Scientist: The surface this nanobody covers takes in a loop, a helix face and neighbouring strands of a PepSY domain-containing protein from Paracoccaceae.

The target is: MTRLLTSLTTFLTIITASAVHAEPNCGPRAAVIAHLADNFGESRQSIGMGQEGRVVEVFASPETGTWTITVTLPNGTTCLVAAGSAFELLAEAPTPGGTES

The starting nanobody is: EVQLQESGGGLVQAGGSLRLSCAASGSTNRIDKMGWYRQAPGKQREVVAVINTWGVPNYVDSVKGRFTISRDNAKNTVYLQMNSLKPEDTAVYYCNVEFRQADEPDEWGKGTLVTVSS

This is the structural model for those sequences.
């Protein structure tokens, strides 16, 4: 619980391991999309253009509720940014404060 | 659950080679990255190499050019080819599996001992 036991665990070795673990998770676009479909049943739900020519896409499975957010770089490399479960596609009108309907 | 079975460790003379294998079984469709870590006596466990689903590897600097990680997705198996071994490479080598979801804890093998004699 206390920071005292864990704050001294800021061993520099943890930083080294984190650097390798933190590498981007990327592959060729066609292979990434095929993997999402074949292993997770996920298909594209939305697409948006990000900064510097990057394309942001959301994939999800209506069967399982799993989802993946990808970013595709201008050279065609696609990276996984986030993944999760319980995906819902919403059609909310813009309203302040996120009031539930 | 995912279970990991390591093999290939042993005793080898400096300059020699070994190949480690780690086969994953169980709920393997959720596996994202596979890799190898090592822990020498009296030291912290450190990353050696990690490879993603699409075969993109990453290595710690001390092993670049000597070690090669590869993966066979059909067999859910990751390999570490270790060449030009040095006594400093002596450690217990652990297989590691990372999953797609960040909140899912990694799975670890039991470890396989590699001893490099001078």

How should I read each round?

Colleague: All structures and changes in binding are computed, with none measured. Each substitution is made in the nanobody and compared with the parent, the best design so far. Numbering is sequential along each chain, not by an antibody scheme.

Scientist: In CDR2, V56 grazes the target's C26. What does V56I do?

Colleague: Predicted binding is essentially unchanged. Isoleucine also just brushes C26, so its extra carbon seems to add little. Nearby, the binder's T53 gains hydrogen bonding to the target's N25 while the binder's N52 loses it. Valine stays.

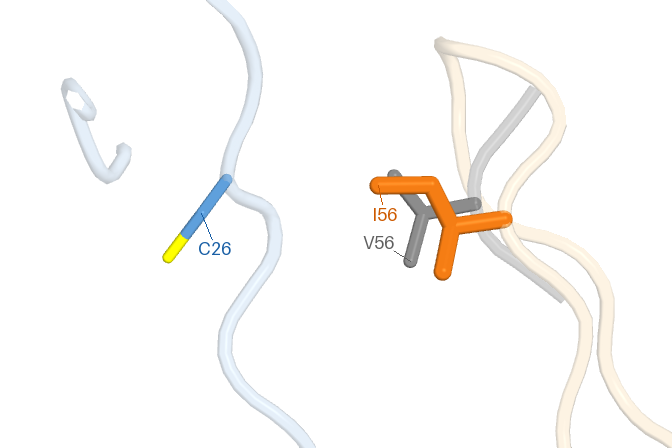
V56I beside the target's C26, with the old side chain gray, the new one orange and target residues blue. Here and below, any dashes link polar atoms that lie close in one sampled model; the text counts only contacts that most of the models share.

Scientist: K33, in CDR1, hydrogen-bonds to the backbone of the target's E23 and rests against N25. What about K33E?

Colleague: That is a large predicted loss, with no reliable binding pose. Glutamate cannot donate that hydrogen bond, and its negative charge may be repelled by E23. Lysine stays.

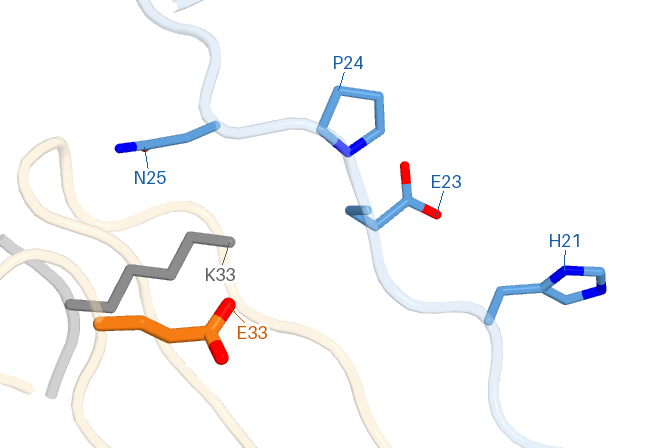
K33E with the target's H21, E23, P24 and N25.

Scientist: W54, in CDR2, lies against the target's N25, C26, G27, A31, V32, H35 and L80. How does W54F fare?

Colleague: It is expected to hurt badly, and the complex has no dependable arrangement. Phenylalanine is aromatic but probably too small to fill the same space, so tryptophan is kept.

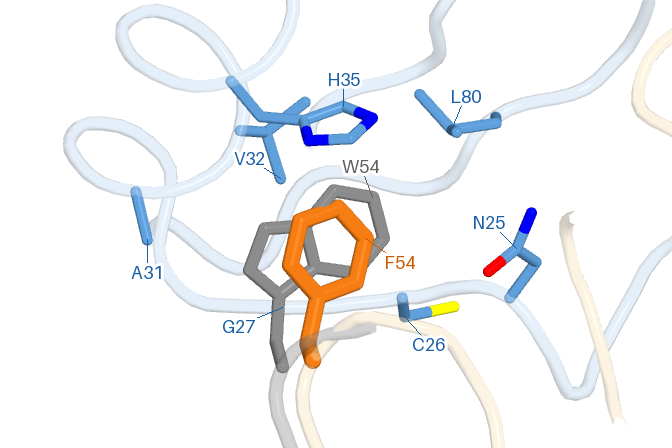
W54F among target residues including C26, V32, H35 and L80.

Scientist: V50, also in CDR2, makes no consistent target contact. And V50A?

Colleague: Predicted binding is reduced, so valine stays. Alanine has no consistent contact either, leaving the loss unexplained by the interface. Valine may support the nanobody's own structure.

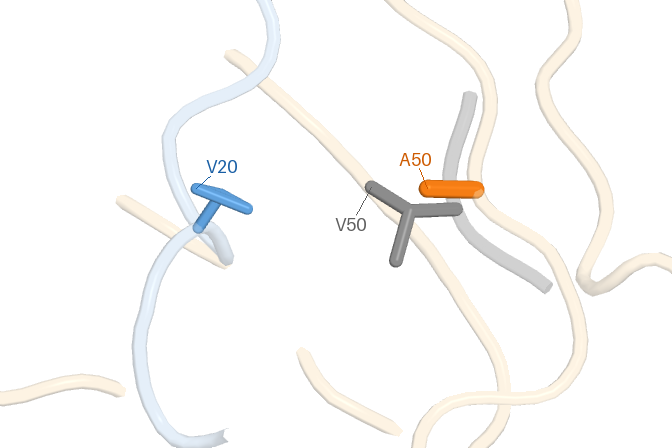
V50A with the target's V20.

Scientist: Back at W54, lying between the target's C26 and helix, what does W54Q do?

Colleague: It brings a large predicted loss and an uncertain pose. A smaller, polar amide probably cannot replace a broad ring against this largely nonpolar patch. The parent stands.

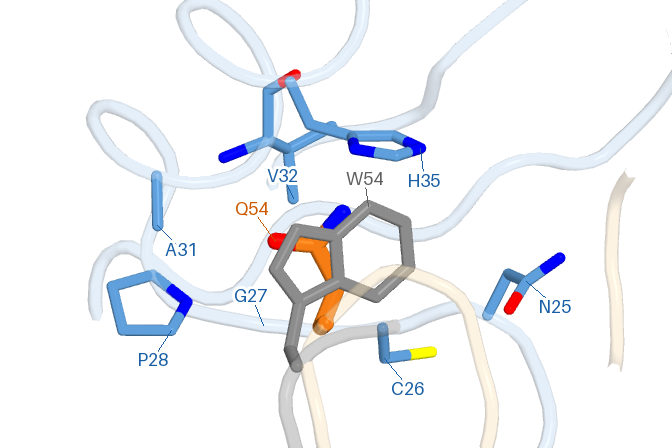
W54Q with target residues including C26, P28, V32 and H35.

Scientist: R30, in CDR1, only brushes the target's F40. What happens with R30M?

Colleague: Predicted binding holds about level, and arginine stays. Methionine is equally peripheral, suggesting the charge matters little here. The binder's T53 trades packing against H35 for hydrogen bonding to N25.

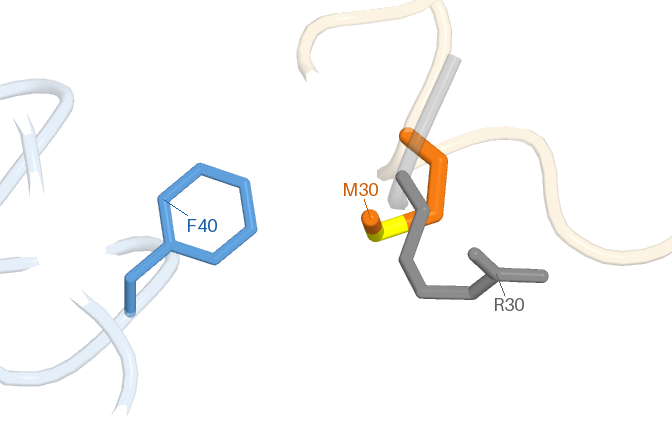
R30M beside the target's F40.

Scientist: R100, in CDR3, contacts the target's F40 and A83 and hydrogen-bonds to T68. What about R100G?

Colleague: Predicted binding is sharply reduced, with no convincing pose. Glycine removes the side chain behind those contacts and may also loosen the loop. It is dropped.

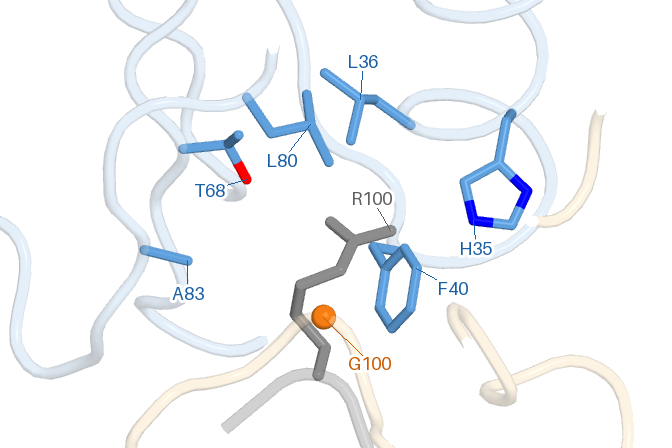
R100G with target residues including F40, T68 and A83.

Scientist: What if W54L replaces the ring that meets the target's V32, H35 and L80?

Colleague: That is expected to hurt severely, again leaving the pose unresolved. With aromatic, polar and aliphatic replacements all faring poorly, the site seems to need tryptophan's size and flat shape. W54 remains.

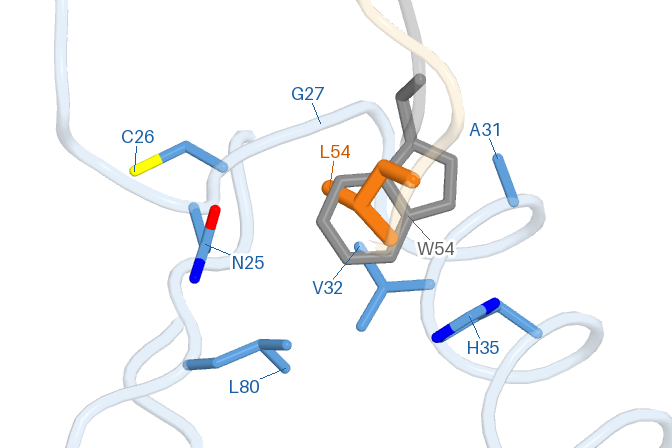
W54L with target residues including V32, H35 and L80.

Scientist: N52, in CDR2, hydrogen-bonds to the target's N25 and the backbone of C26. How about N52Y?

Colleague: The predicted loss is large, and no trustworthy pose emerges. Tyrosine probably crowds the loop and cannot reproduce the short amide's bonding geometry. Asparagine stays.

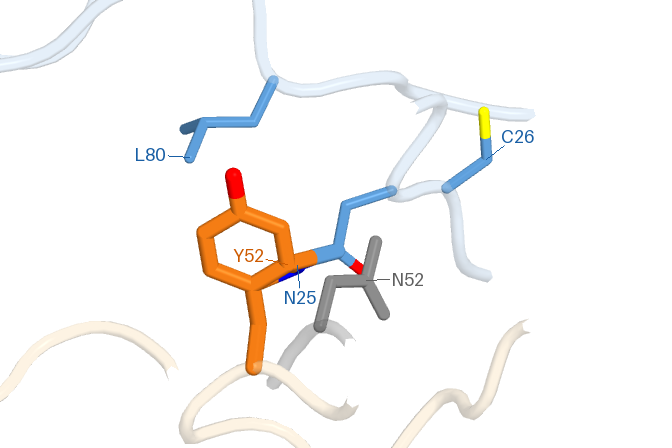
N52Y with the target's N25, C26 and L80.

Scientist: Returning to V56 and its glancing contact with the target's C26, what does V56N do?

Colleague: It is expected to help, and this design becomes the parent. Asparagine hydrogen-bonds to the C26 backbone. Neither valine's nor isoleucine's side chain can do that, which likely explains the gain.

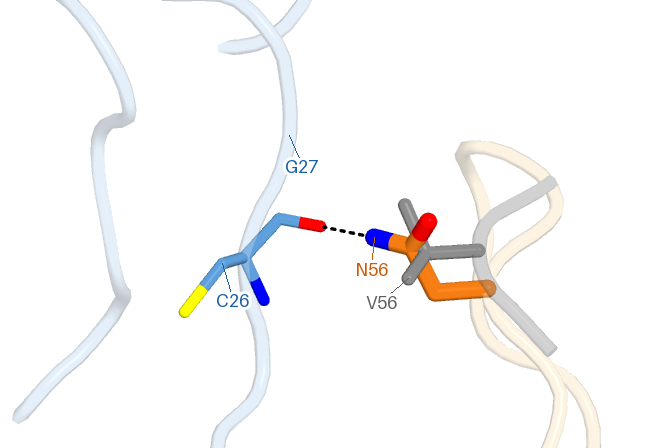
V56N with the target's C26 and G27.

Scientist: In this parent, R100 contacts the target's F40, A83 and T68 and also forms a salt bridge with E42. What about R100H?

Colleague: Predicted binding is improved, so histidine is carried forward. The salt bridge goes, but histidine retains the F40 and A83 contacts and the T68 hydrogen bond, and now packs against T68 too. A compact ring's fit may outweigh the charge pairing. The binder's N29 also exchanges a backbone hydrogen bond for packing against the target's N39.

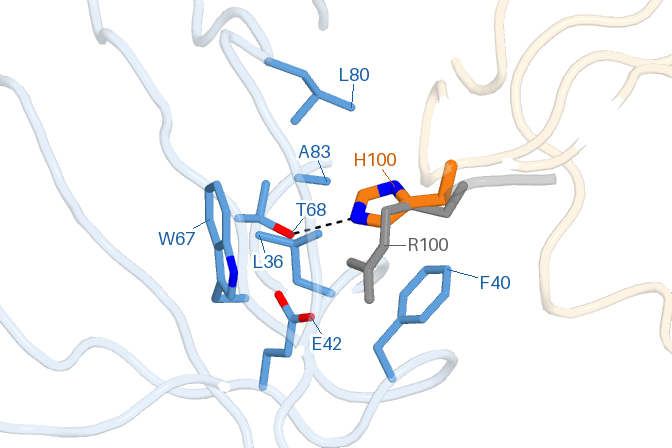
R100H with target residues including F40, E42, T68 and A83.

Scientist: E98, in CDR3, initially hydrogen-bonded to the target's H21 but has no stable contact in this parent. And E98R?

Colleague: Predicted binding hardly moves. Arginine merely skims H21, so the charge reversal probably has little to act on. Glutamate stays.

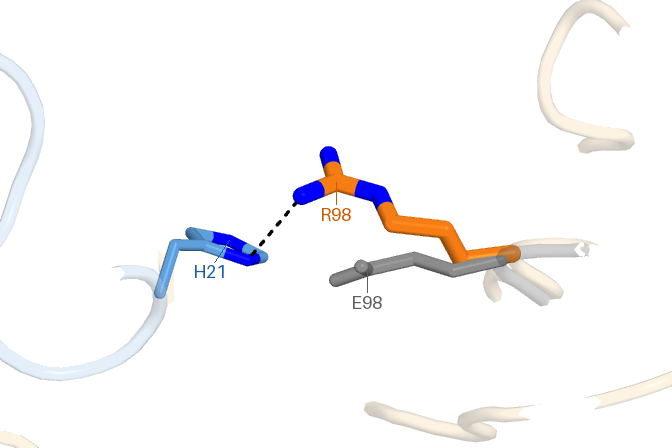
E98R beside the target's H21.

Scientist: N29, in CDR1, rests against the target's N39 and hydrogen-bonds to its backbone. What does N29R do?

Colleague: It is expected to be about neutral, so asparagine stays. Arginine still lies against N39 but bonds to the backbone of D38 instead, apparently an even exchange.

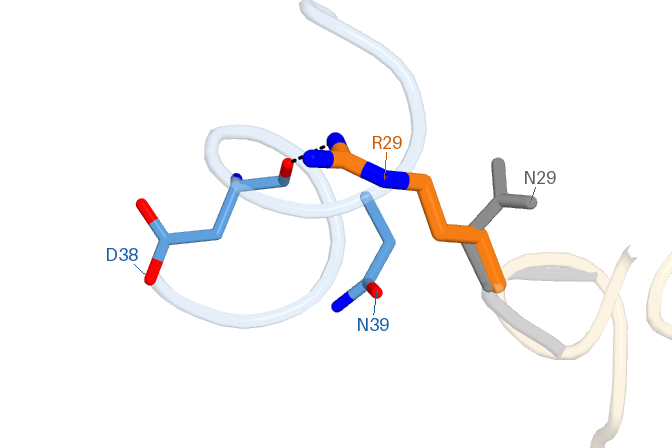
N29R with the target's D38 and N39.

Scientist: Q101, in CDR3, touches the target's A83 and G84 and hydrogen-bonds to the G84 backbone. How does Q101F fare?

Colleague: That is a predicted gain, giving a new parent. Phenylalanine gives up the hydrogen bond but covers F40 and T66 as well as A83 and G84. Burying more nonpolar surface probably repays the cost. The binder's H100 also reaches L80, while W54 loses contact with N25.

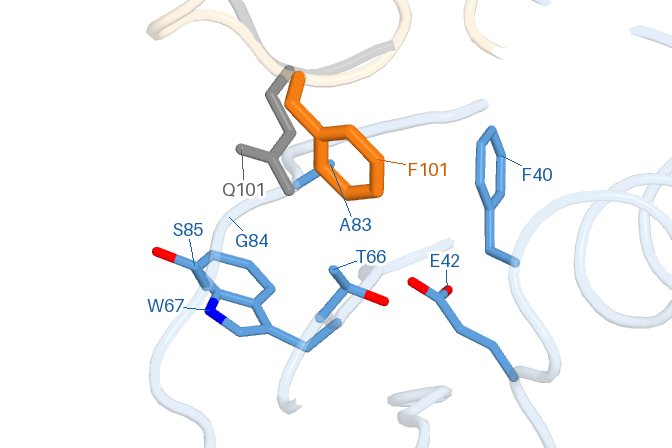
Q101F with target residues including F40, T66, A83 and G84.

Scientist: T53, in CDR2, sits against the target's H35. What about T53V?

Colleague: Predicted binding is about the same, and threonine stays. The similarly shaped valine keeps that contact, suggesting the hydroxyl is dispensable. W54 regains the target's N25, while H100 loses L80.

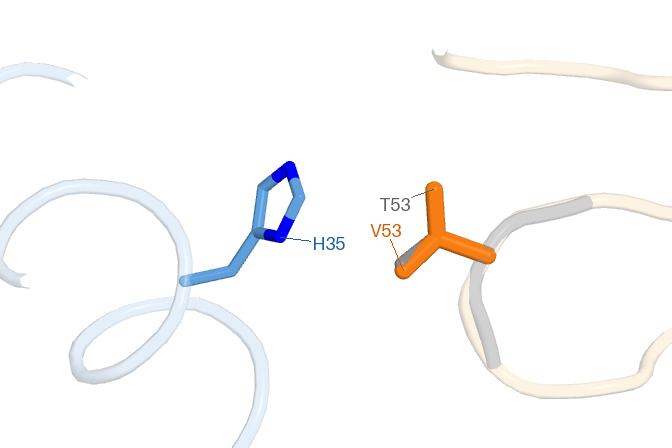
T53V beside the target's H35.

Scientist: H100 now lies against the target's F40, T68 and L80, with a hydrogen bond to T68. What does H100R do?

Colleague: Predicted binding is greatly reduced, so histidine stays. Arginine restores the E42 salt bridge, contacts F40 and A83 and still bonds to T68, but loses packing against T68 and L80. Contacts also shift at the binder's N29 and W54. The loss exceeds the earlier gain from histidine, perhaps because the compact ring fits better beside F101, though the contacts don't settle that.

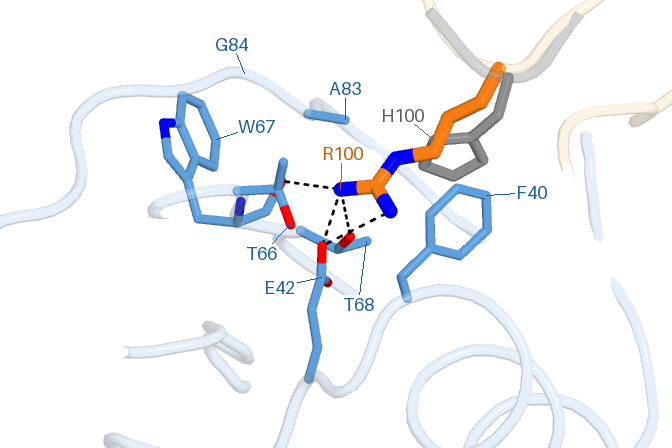
H100R, with the old binder laid onto the new pose, near target residues including F40, E42 and T68.

Scientist: Which design comes out best overall?

Colleague: The one combining V56N, R100H and Q101F, which has a large predicted gain over the start and a confidently modelled interface.

Its sequence is: EVQLQESGGGLVQAGGSLRLSCAASGSTNRIDKMGWYRQAPGKQREVVAVINTWGNPNYVDSVKGRFTISRDNAKNTVYLQMNSLKPEDTAVYYCNVEFHFADEPDEWGKGTLVTVSS

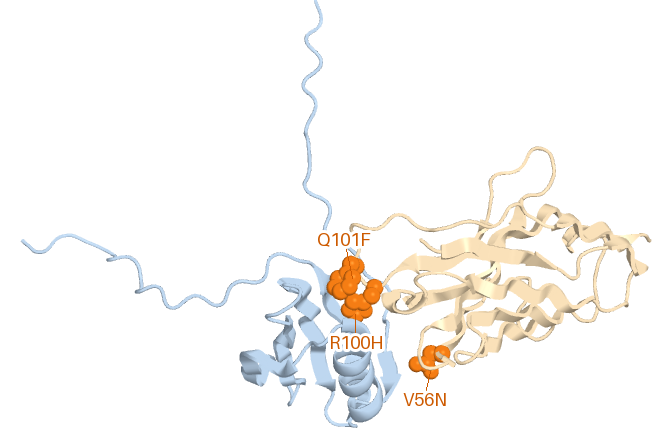
The whole final complex, with the target pale blue, the binder pale orange and side chains that differ from the start as orange spheres.

Scientist: So what does this target want from a binder?

Colleague: The predictions favor tryptophan at binder position 54, filling the patch around the target's C26, V32, H35 and L80. Beside it, they favor short amides at 52 and 56, bonding to the C26 backbone. The target's N25 is met by the binder's N52, K33 and D32, though D32 is untested. In CDR3, they favor histidine at 100, packing against and bonding to the target's T68, and phenylalanine at 101, covering F40, T66, A83 and G84.

Binder positions 29, 30, 53 and 98 tolerate the substitutions tried, with no predicted gain. The predictions argue against shrinking W54 or V50, placing a bulky ring at 52 or an acid at 33, stripping the side chain from 100, or giving up histidine's close fit there for a salt bridge.